# Substitutions in a minibinder against an RNA 2',3'-cyclic phosphodiesterase

The starting design was a 92-residue minibinder that laid two helices and their connecting loop against its target, an RNA 2',3'-cyclic phosphodiesterase from Actinoplanes.

Target sequence: MSLFVAIFPPEDVRRDLASSVPGIRSRADKWHVTLAFLGDADPALVAPALGQASLGDPFTLRLTGGGRFRSVVWAGLGGDVASLGALRDRVVGCLAGFPIDDRDFQPHLTVSYRYSASILNGLADYAGPEWWVRGVSLVRSAEGTYSRIGEWTLP

Starting binder sequence: GMTLEELDEYMDEFEENVDADSPLAYGVANALSVMRDQLEAAQEGFSSGDVTASLEYDPERRIFIVTVESPDETTIYELDYDGNSLRKTVRR

Structure prediction before any mutation:
């Protein structure tokens, strides 16, 4: 069981990626951009901490290009990536009392945990539609099932 | 230990059940990829089921341990989170 904070692209963005890059077998409804990974932290303590924060204004993103972390293949992010970085900093800042992974932020959307040159090549030329990031989700994951146990809207 | 066929099934189940894009999840994905490559290579010349592999994680050393067992030898790979070989041991 794991707890994390993430942005989820809307259905039309997910559909565009899935139809444009053949061979992706991961479930589109689980695609996300992780802002903070909290492991086995207590959601009853995390949710109030997030609720106290000002997370900034809405901004736009798009999925564009791709890359990999060895065998893990991901779609890249474009658009207002500076605001995305600021959002991540605010989330991490309000969670300072929790054990979180504080490595340098490399925003990405994982599409496969098994390397595929075909998927990676398809992503290289991919440029998806823009969407407004209007909120973040607190997600509990158990046995591959996500439960969005908290949502915070950007003003 | 798993045969190559069992490993392919396990890797499909891993992708279905992975909790999130965590460092550990990425480490496991990379280790499974190395495990599959090494198991496939070691299987050459043997019957299906005679060559198996297993994956263990050592949280104190923060390494993954892939063990490939064949009728002729046992090979142990110690991997970091990126799937890089830190050490290889062969026992015959």
């Amino acid at each position: 069981m794991s707890l994390f904070v993430a942005i989820f692209p809307p259905e039309d963005v997910r559909r565009d990626l899935a139809s444009s890059v053949p061979g992706i077998r991961s479930r589109a409804d689980k695609w996300h951009v992780t802002l903070a990974f909290l492991g086995d932290a207590d959601p009853a303590l995390v949710a109030p901490a997030l609720g106290q924060a000002s997370l900034g204004d809405p901004f736009t993103l798009r999925l564009t290009g791709g890359g990999r972390f060895r065998s893990v293949v991901w779609a890249g992010l474009g658009g207002d990536v500076a605001s995305l970085g600021a959002l991540r900093d605010r989330v991490v800042g309000c969670l300072a009392g929790f054990p979180i992974d504080d490595r340098d932020f490399q925003p990405h959307l994982t599409v496969s945990y098994r390397y595929s040159a075909s998927i990676l090549n398809g992503l290289a030329d991919y440029a998806g539609p823009e969407w407004w990031v209007r909120g973040v989700s607190l997600v509990r994951s158990a046995e591959g099932t996500y439960s969005r146990i908290g949502e915070w809207t950007l003003p | 230990g798993m045969t190559l066929e069992e490993l392919d099934e396990y890797m499909d189940e891993f992708e279905e059940n992975v909790d999130a894009d965590s460092p550990l999840a990425y480490g496991v994905a990379n280790a499974l990829s190395v495990m599959r490559d090494q198991l496939e290579a070691a299987q050459e010349g043997f019957s299906s089921g005679d060559v198996t592999a297993s994956l263990e994680y050592d949280p104190e050393r923060r390494i993954f341990i892939v063990t490939v067992e064949s009728p002729d030898e046992t090979t142990i790979y110690e991997l970091d989170y990126d799937g890089n070989s830190l050490r290889k041991t062969v026992r015959r």

The binder's first helix ran past target Arg25, Tyr113 and Arg114. The connecting loop reached target Phe37 and Ser141, while the second helix lay against target Phe69, Arg70, Ser71 and Val72. All structures and changes in binding came from computation, not from experiment.

Each variant was built on, and compared with, the best design up to that point, called the working design. Substitutions always refer to the binder.

## Asn17Leu and Ala25Leu

Loop residue Asn17 touched target Glu143 and shared a backbone hydrogen bond with Gly144; Ala25, in the second helix, grazed target Tyr113. With leucine at both positions, predicted affinity decreased. Neither leucine found a lasting partner, and binder Asp19 lost its hydrogen bond to target Ser141, suggesting a loosened loop.

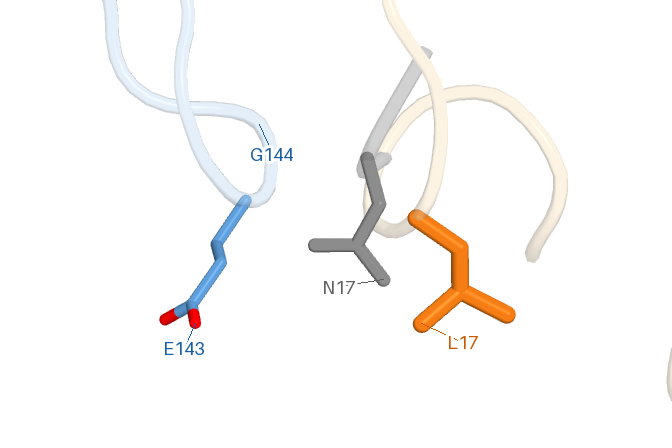
Asn17Leu beside target Glu143 and Gly144, with the old side chain gray, the new one orange and target residues blue. Throughout, dashed lines are the polar contacts of just the one model drawn; the description keeps to bonds found in a majority of the models.

## Glu16Asp and Tyr26Phe

Glu16, in the first helix, hydrogen-bonded through its backbone to target Lys30. Tyr26, in the second, rested against target Phe69, Val72, His108 and Tyr113 and hydrogen-bonded to His108 and Thr110. Computed binding was essentially unchanged, and the working design stayed. Asp16 kept the backbone bond. Phe26 gave up the hydrogen bonds but still met target Phe69, Val72 and Tyr113, so the ring probably mattered more than the hydroxyl.

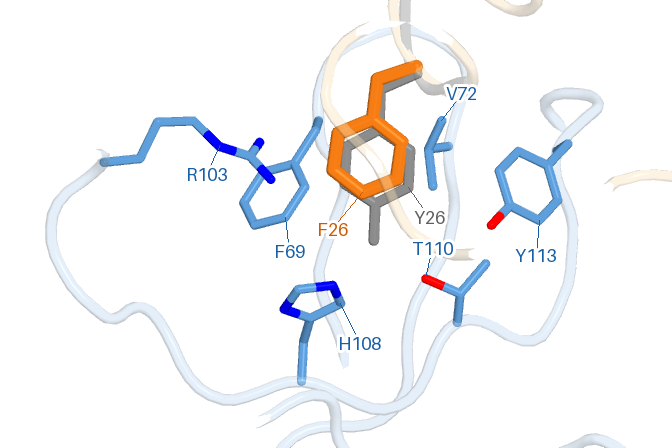
Tyr26Phe among target Phe69, Val72, His108, Thr110 and Tyr113.

## Asp12Phe and Asp21Glu

Asp12 formed salt bridges from the first helix to target Arg25 and Arg114, and loop residue Asp21 hydrogen-bonded to target Thr110 and Tyr113. The substitutions were predicted to destabilize the complex. Glu21 still bonded to target Thr110, though not Tyr113, and Phe12 merely leaned on target Arg25. Removing an acid from between arginines was a plausible cost.

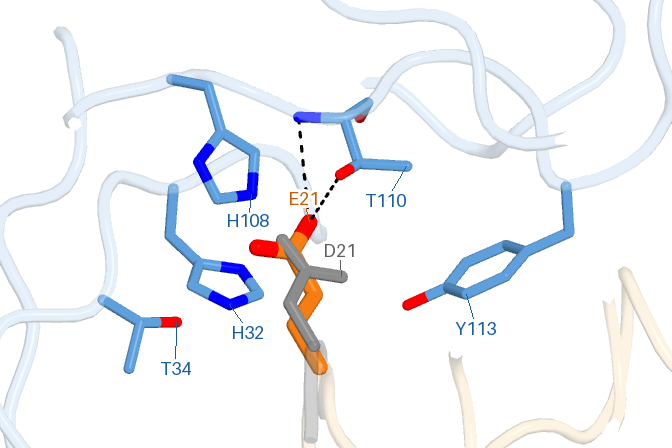
Asp21Glu near target His32, Thr110 and Tyr113.

## Pro23Arg and Arg36Gln

In the second helix, Pro23 lay against target Asp101 and Arg103, while Arg36 sat near the like charge of target Arg114. Predicted affinity increased, and this variant became the working design. Both new side chains made only marginal contact, but binder Asp8 and Asp19 gained hydrogen bonds to target Arg114 and Glu143, respectively. Relief of repulsion may have helped, although neither substitution was tested alone.

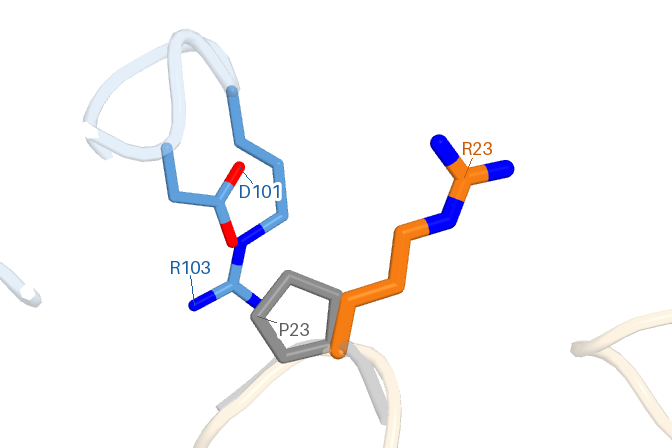
Pro23Arg beside target Asp101 and Arg103.

## Tyr26Arg and Asn30Gln

Tyr26 occupied its site beside target Phe69 and Val72. One helical turn away, Asn30 touched target Arg70 and hydrogen-bonded to the side chain and backbone of Ser71. Computed binding went down. Arg26 no longer reached target Thr110 or Tyr113, and Gln30 traded Ser71 for the backbone of Phe69. Either the missing ring or the longer amide could have spoiled the fit.

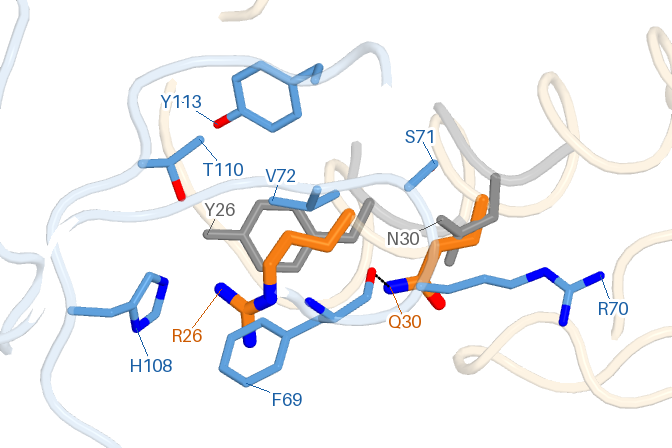
Tyr26Arg and Asn30Gln with target Phe69, Arg70, Ser71 and Val72.

## Met11Tyr and Tyr26Trp

Met11, in the first helix, rested against target Arg114, and Tyr26 against target Phe69, Val72, His108 and Tyr113. Predicted affinity held about level, so neither substitution was kept. Tyr11 added a hydrogen bond to the backbone of target Tyr113. Trp26 lost the tyrosine's hydrogen bonds but met target Phe69, Val72, Arg103 and His108, again suggesting that an aromatic ring sufficed.

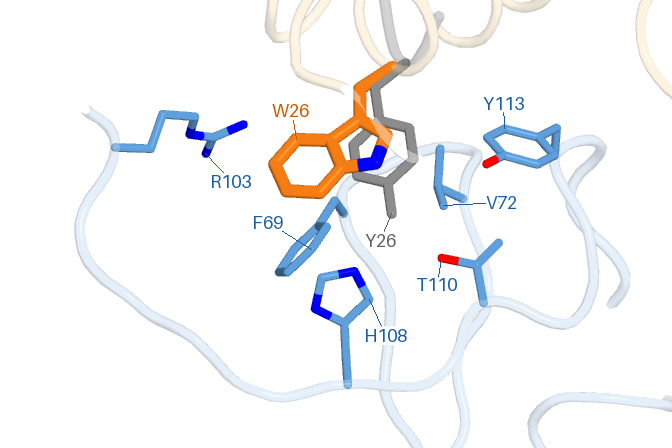
Tyr26Trp among target Phe69, Val72, Arg103 and His108.

## Asp8Glu and Ser33Thr

Asp8, in the first helix, held target Arg114 through a salt bridge and a backbone hydrogen bond; Ser33, in the second, brushed target Ser71. Enlarging both was predicted to destabilize the complex. Glu8 kept its charge yet scarcely reached the arginine. Thr33 pressed against target Ser71, to which binder Asn30 lost its backbone hydrogen bond. The extra carbons apparently upset the local geometry.

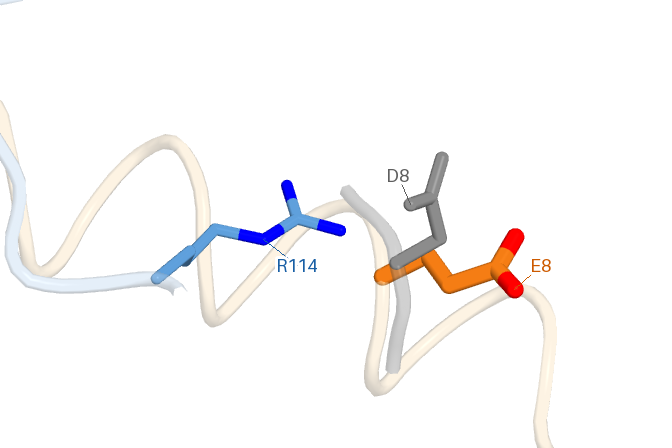
Asp8Glu beside target Arg114.

## Tyr26Met and Ala29Lys

Tyr26 and Ala29 both touched target Tyr113 from the second helix, and the Ala29 backbone hydrogen-bonded to target Ser71. Predicted affinity decreased sharply. No reliable binding arrangement emerged, leaving it uncertain whether the lost ring or the long, charged lysine was responsible.

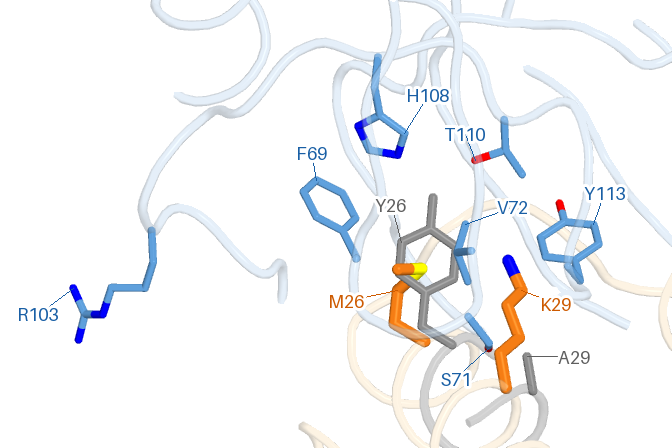
Tyr26Met and Ala29Lys near target Phe69, Ser71, Val72 and Tyr113.

## Val18Phe and Asn30Gln

Loop residue Val18 lay against target Tyr113, while Asn30 engaged target Arg70 and Ser71. Computed binding went down steeply. Phe18 still touched the tyrosine, and Gln30 this time bonded to Ser71. However, binder Ala20 left target Phe4 and Phe37, and binder Asp19 lost its bond to target Tyr146. The bulky phenylalanine may have displaced the loop.

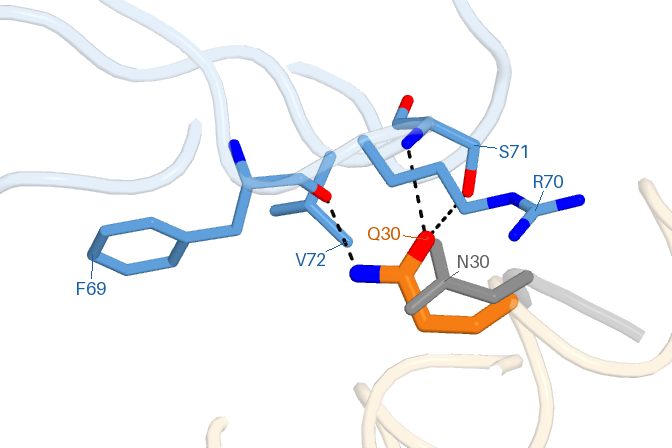
Asn30Gln beside target Phe69, Arg70, Ser71 and Val72.

## Glu16Asp and Ala29Leu

Glu16 now only skimmed target Lys30 and Gly144, whereas Ala29 contacted target Ser71 and Tyr113. Predicted affinity decreased. Leu29 preserved the alanine's contacts, but binder Asp12 lost its salt bridge to target Arg25, and binder Phe14 left target Tyr113. Since Glu16Asp had been tolerated earlier, crowding by leucine was the likelier cause.

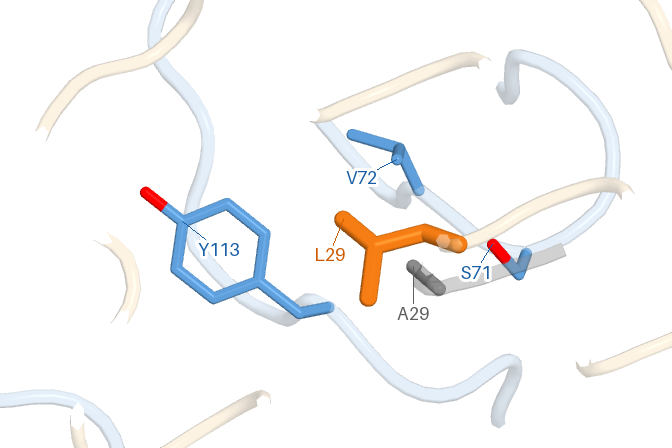
Ala29Leu beside target Ser71, Val72 and Tyr113.

## Ala20Arg and Asp21Met

In the loop, Ala20 nestled against target Phe4 and Phe37, and Asp21 by now made only glancing contact with polar target residues such as His32 and Thr110. The pair was predicted to destabilize the complex severely. The binder could not be placed with confidence; perhaps the loop had no room for such long side chains.

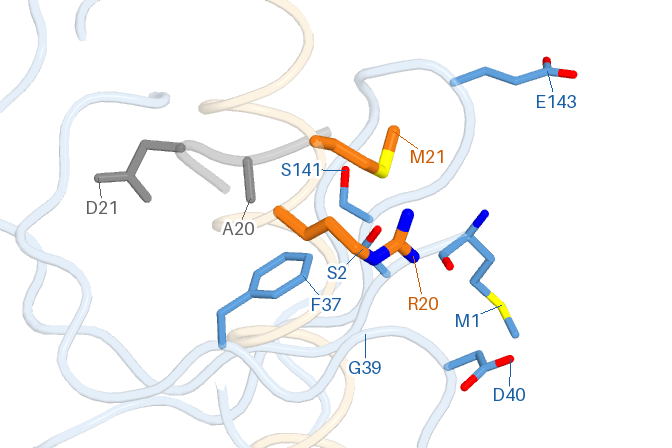
Ala20Arg and Asp21Met laid onto the earlier design's pose, near target Ser2, Phe37 and Ser141.

## Glu15Ile and Asn30Ile

Glu15, in the first helix, touched target Ser112 and Tyr113 and hydrogen-bonded to the Tyr113 backbone. Asn30 hydrogen-bonded to target Ser71. With isoleucine at both positions, computed binding went down markedly. Ile15 met target Arg114, and Ile30 met target Phe69 and Arg70, but these nonpolar contacts apparently could not replace the lost hydrogen bonds.

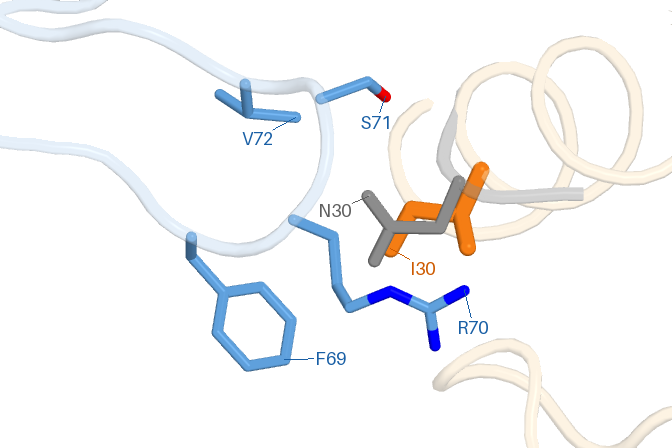
Asn30Ile beside target Phe69, Arg70, Ser71 and Val72.

## Arg23Lys and Tyr26Glu

Arg23 hovered near target Asp101 and Arg103, and the Tyr26 ring lay against target Phe69 and Val72. Predicted affinity decreased greatly. Lys23 formed a salt bridge with target Asp101 but approached the like charge of Arg103. Glu26 retained hydrogen bonds to target His108 and Thr110 yet lost Phe69, and binder loop contacts also fell away. Polar bonds seemed a poor replacement for the ring.

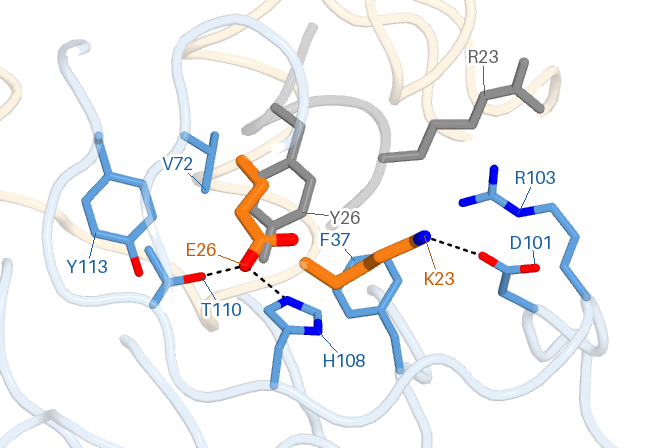
Arg23Lys and Tyr26Glu near target Asp101, Arg103, His108 and Thr110.

## Met11Arg and Ala20Val

Met11 touched target Arg114, and Ala20 touched target Phe4 and Phe37. This variant was predicted to destabilize the complex. Val20 kept both aromatic neighbors. Arg11 hydrogen-bonded to target Ser71 but brought positive charge next to Arg114, and binder Asn30 lost bonds to that serine. Repulsion and competition for the serine may both have contributed.

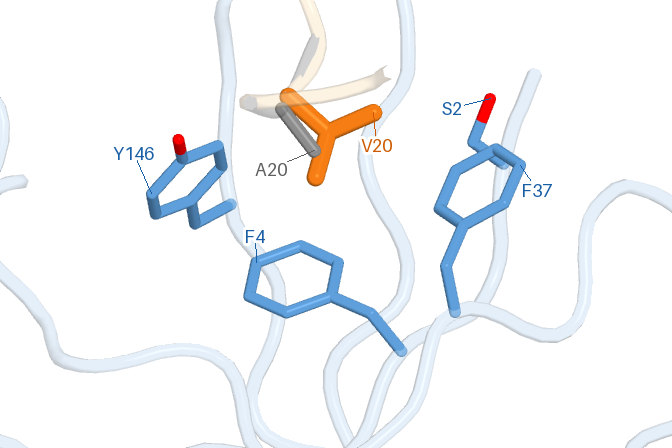
Ala20Val among target Ser2, Phe4, Phe37 and Tyr146.

## Leu24Met and Glu44Ala

Neither Leu24, in the second helix, nor Glu44, in a later loop, had a persistent target partner. Computed binding hardly moved, and the working design was retained. The replacements also stayed clear of the target, which probably explained the indifference.

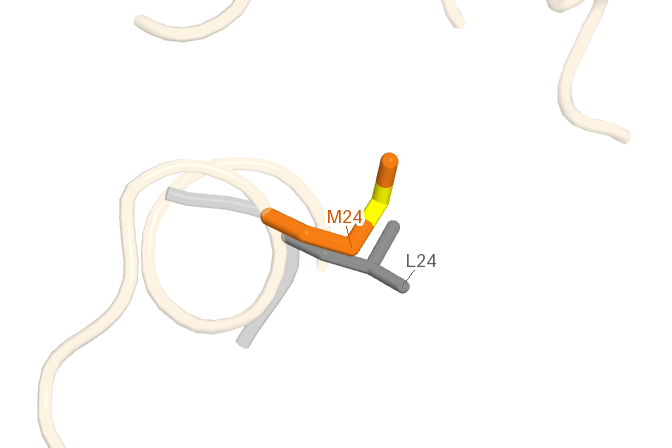
Leu24Met, with no target residue close enough to be drawn.

## Ala25Arg and Asp82Gln

Ala25 grazed target Tyr113, and Asp82, in a late loop, was in loose contact with target Arg70. Predicted affinity decreased substantially. The new residues remained equally peripheral, although binder Asp19 lost hold of target Ser141. The contacts did not explain so large an effect, but added positive charge might have been unwelcome near the target's arginines.

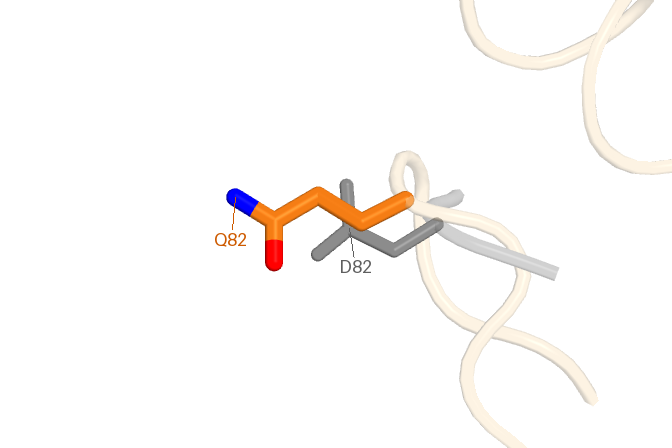
Asp82Gln, with no target residue near enough to appear.

## Glu15Asn and Ser22Asp

Glu15 touched target Ser112 and hydrogen-bonded to the Tyr113 backbone, while Ser22, at the start of the second helix, lay against target Phe37. The substitutions were predicted to stabilize the complex, and both entered the working design.

Asn15 preserved the backbone bond and also touched target Arg114. Asp22 hydrogen-bonded to target His32, Thr34 and Tyr113, a group of donors well suited to a carboxylate. Binder Glu16 gained a salt bridge to target Arg25, while the loop gave up bonds to target Ser141 and Gly144. The gains seemingly outweighed these losses, though the credit could not be divided between the substitutions.

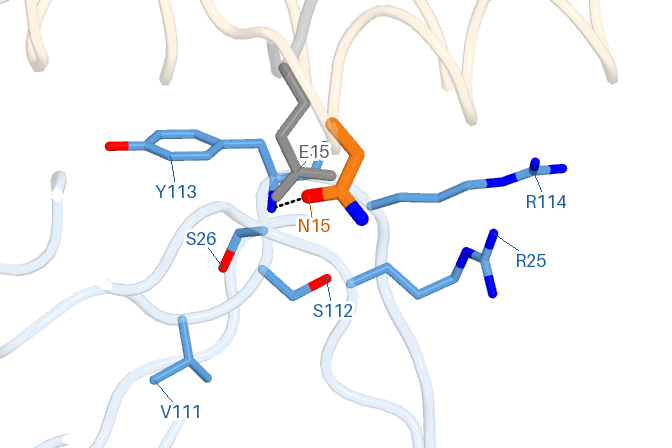
Glu15Asn near target Arg25, Ser112, Tyr113 and Arg114.

## Met11Phe and Ser48Glu

Met11 rested against target Arg114; loop residue Ser48 had no regular target contact. Computed binding went down. Phe11 still met the arginine and Glu48 found no partner, but binder Tyr26 lost touch with target Arg70, and binder Asn30 lost a hydrogen bond to target Ser71. Because tyrosine had been tolerated at position 11, ring size alone was an unconvincing explanation.

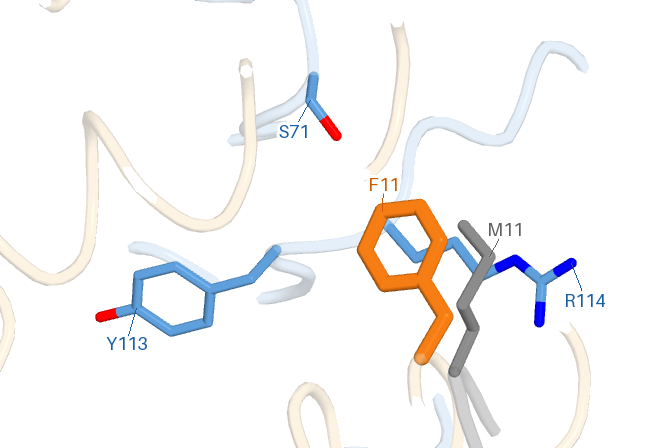
Met11Phe near target Ser71, Tyr113 and Arg114.

## The final design and what the target favors

The best design overall carried Glu15Asn, Ser22Asp, Pro23Arg and Arg36Gln. Its predicted affinity was far higher than that of the starting design, and its interface was modelled with confidence.

Final binder sequence: GMTLEELDEYMDEFNENVDADDRLAYGVANALSVMQDQLEAAQEGFSSGDVTASLEYDPERRIFIVTVESPDETTIYELDYDGNSLRKTVRR

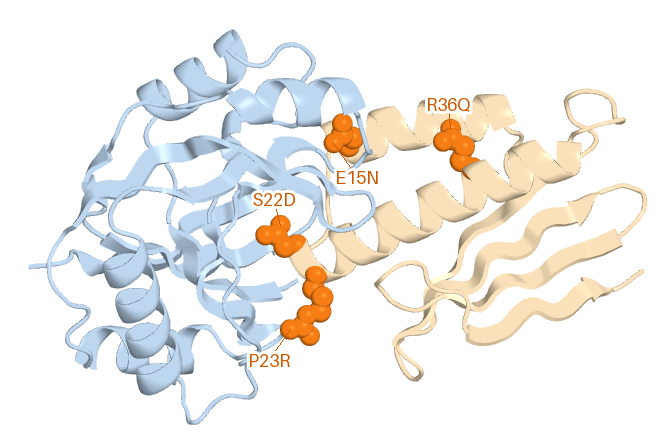
The final complex, with the target pale blue, the binder pale orange and side chains that differ from the start as orange spheres.

Although paired substitutions left individual effects uncertain, the predictions favored acids facing the target's arginines: binder Asp8 and Asp12 at Arg114, and Glu16 at Arg25. Binder Arg23 supplied the reverse pairing, ending in a salt bridge with target Asp101. Short polar side chains suited the hydrogen-bonding sites, with Asn15 at the target Tyr113 backbone, Asp22 among target His32, Thr34 and Tyr113, and Asn30 at target Ser71.

The predictions also favored an aromatic ring at binder position 26, against target Phe69 and Val72, and compact residues at 18, 25 and 29, which joined binder Phe14 around target Tyr113. They disfavored enlarging those compact residues or binder positions 20 and 21, replacing Asn30 with a longer or nonpolar side chain, and placing positive charge beside target Arg114.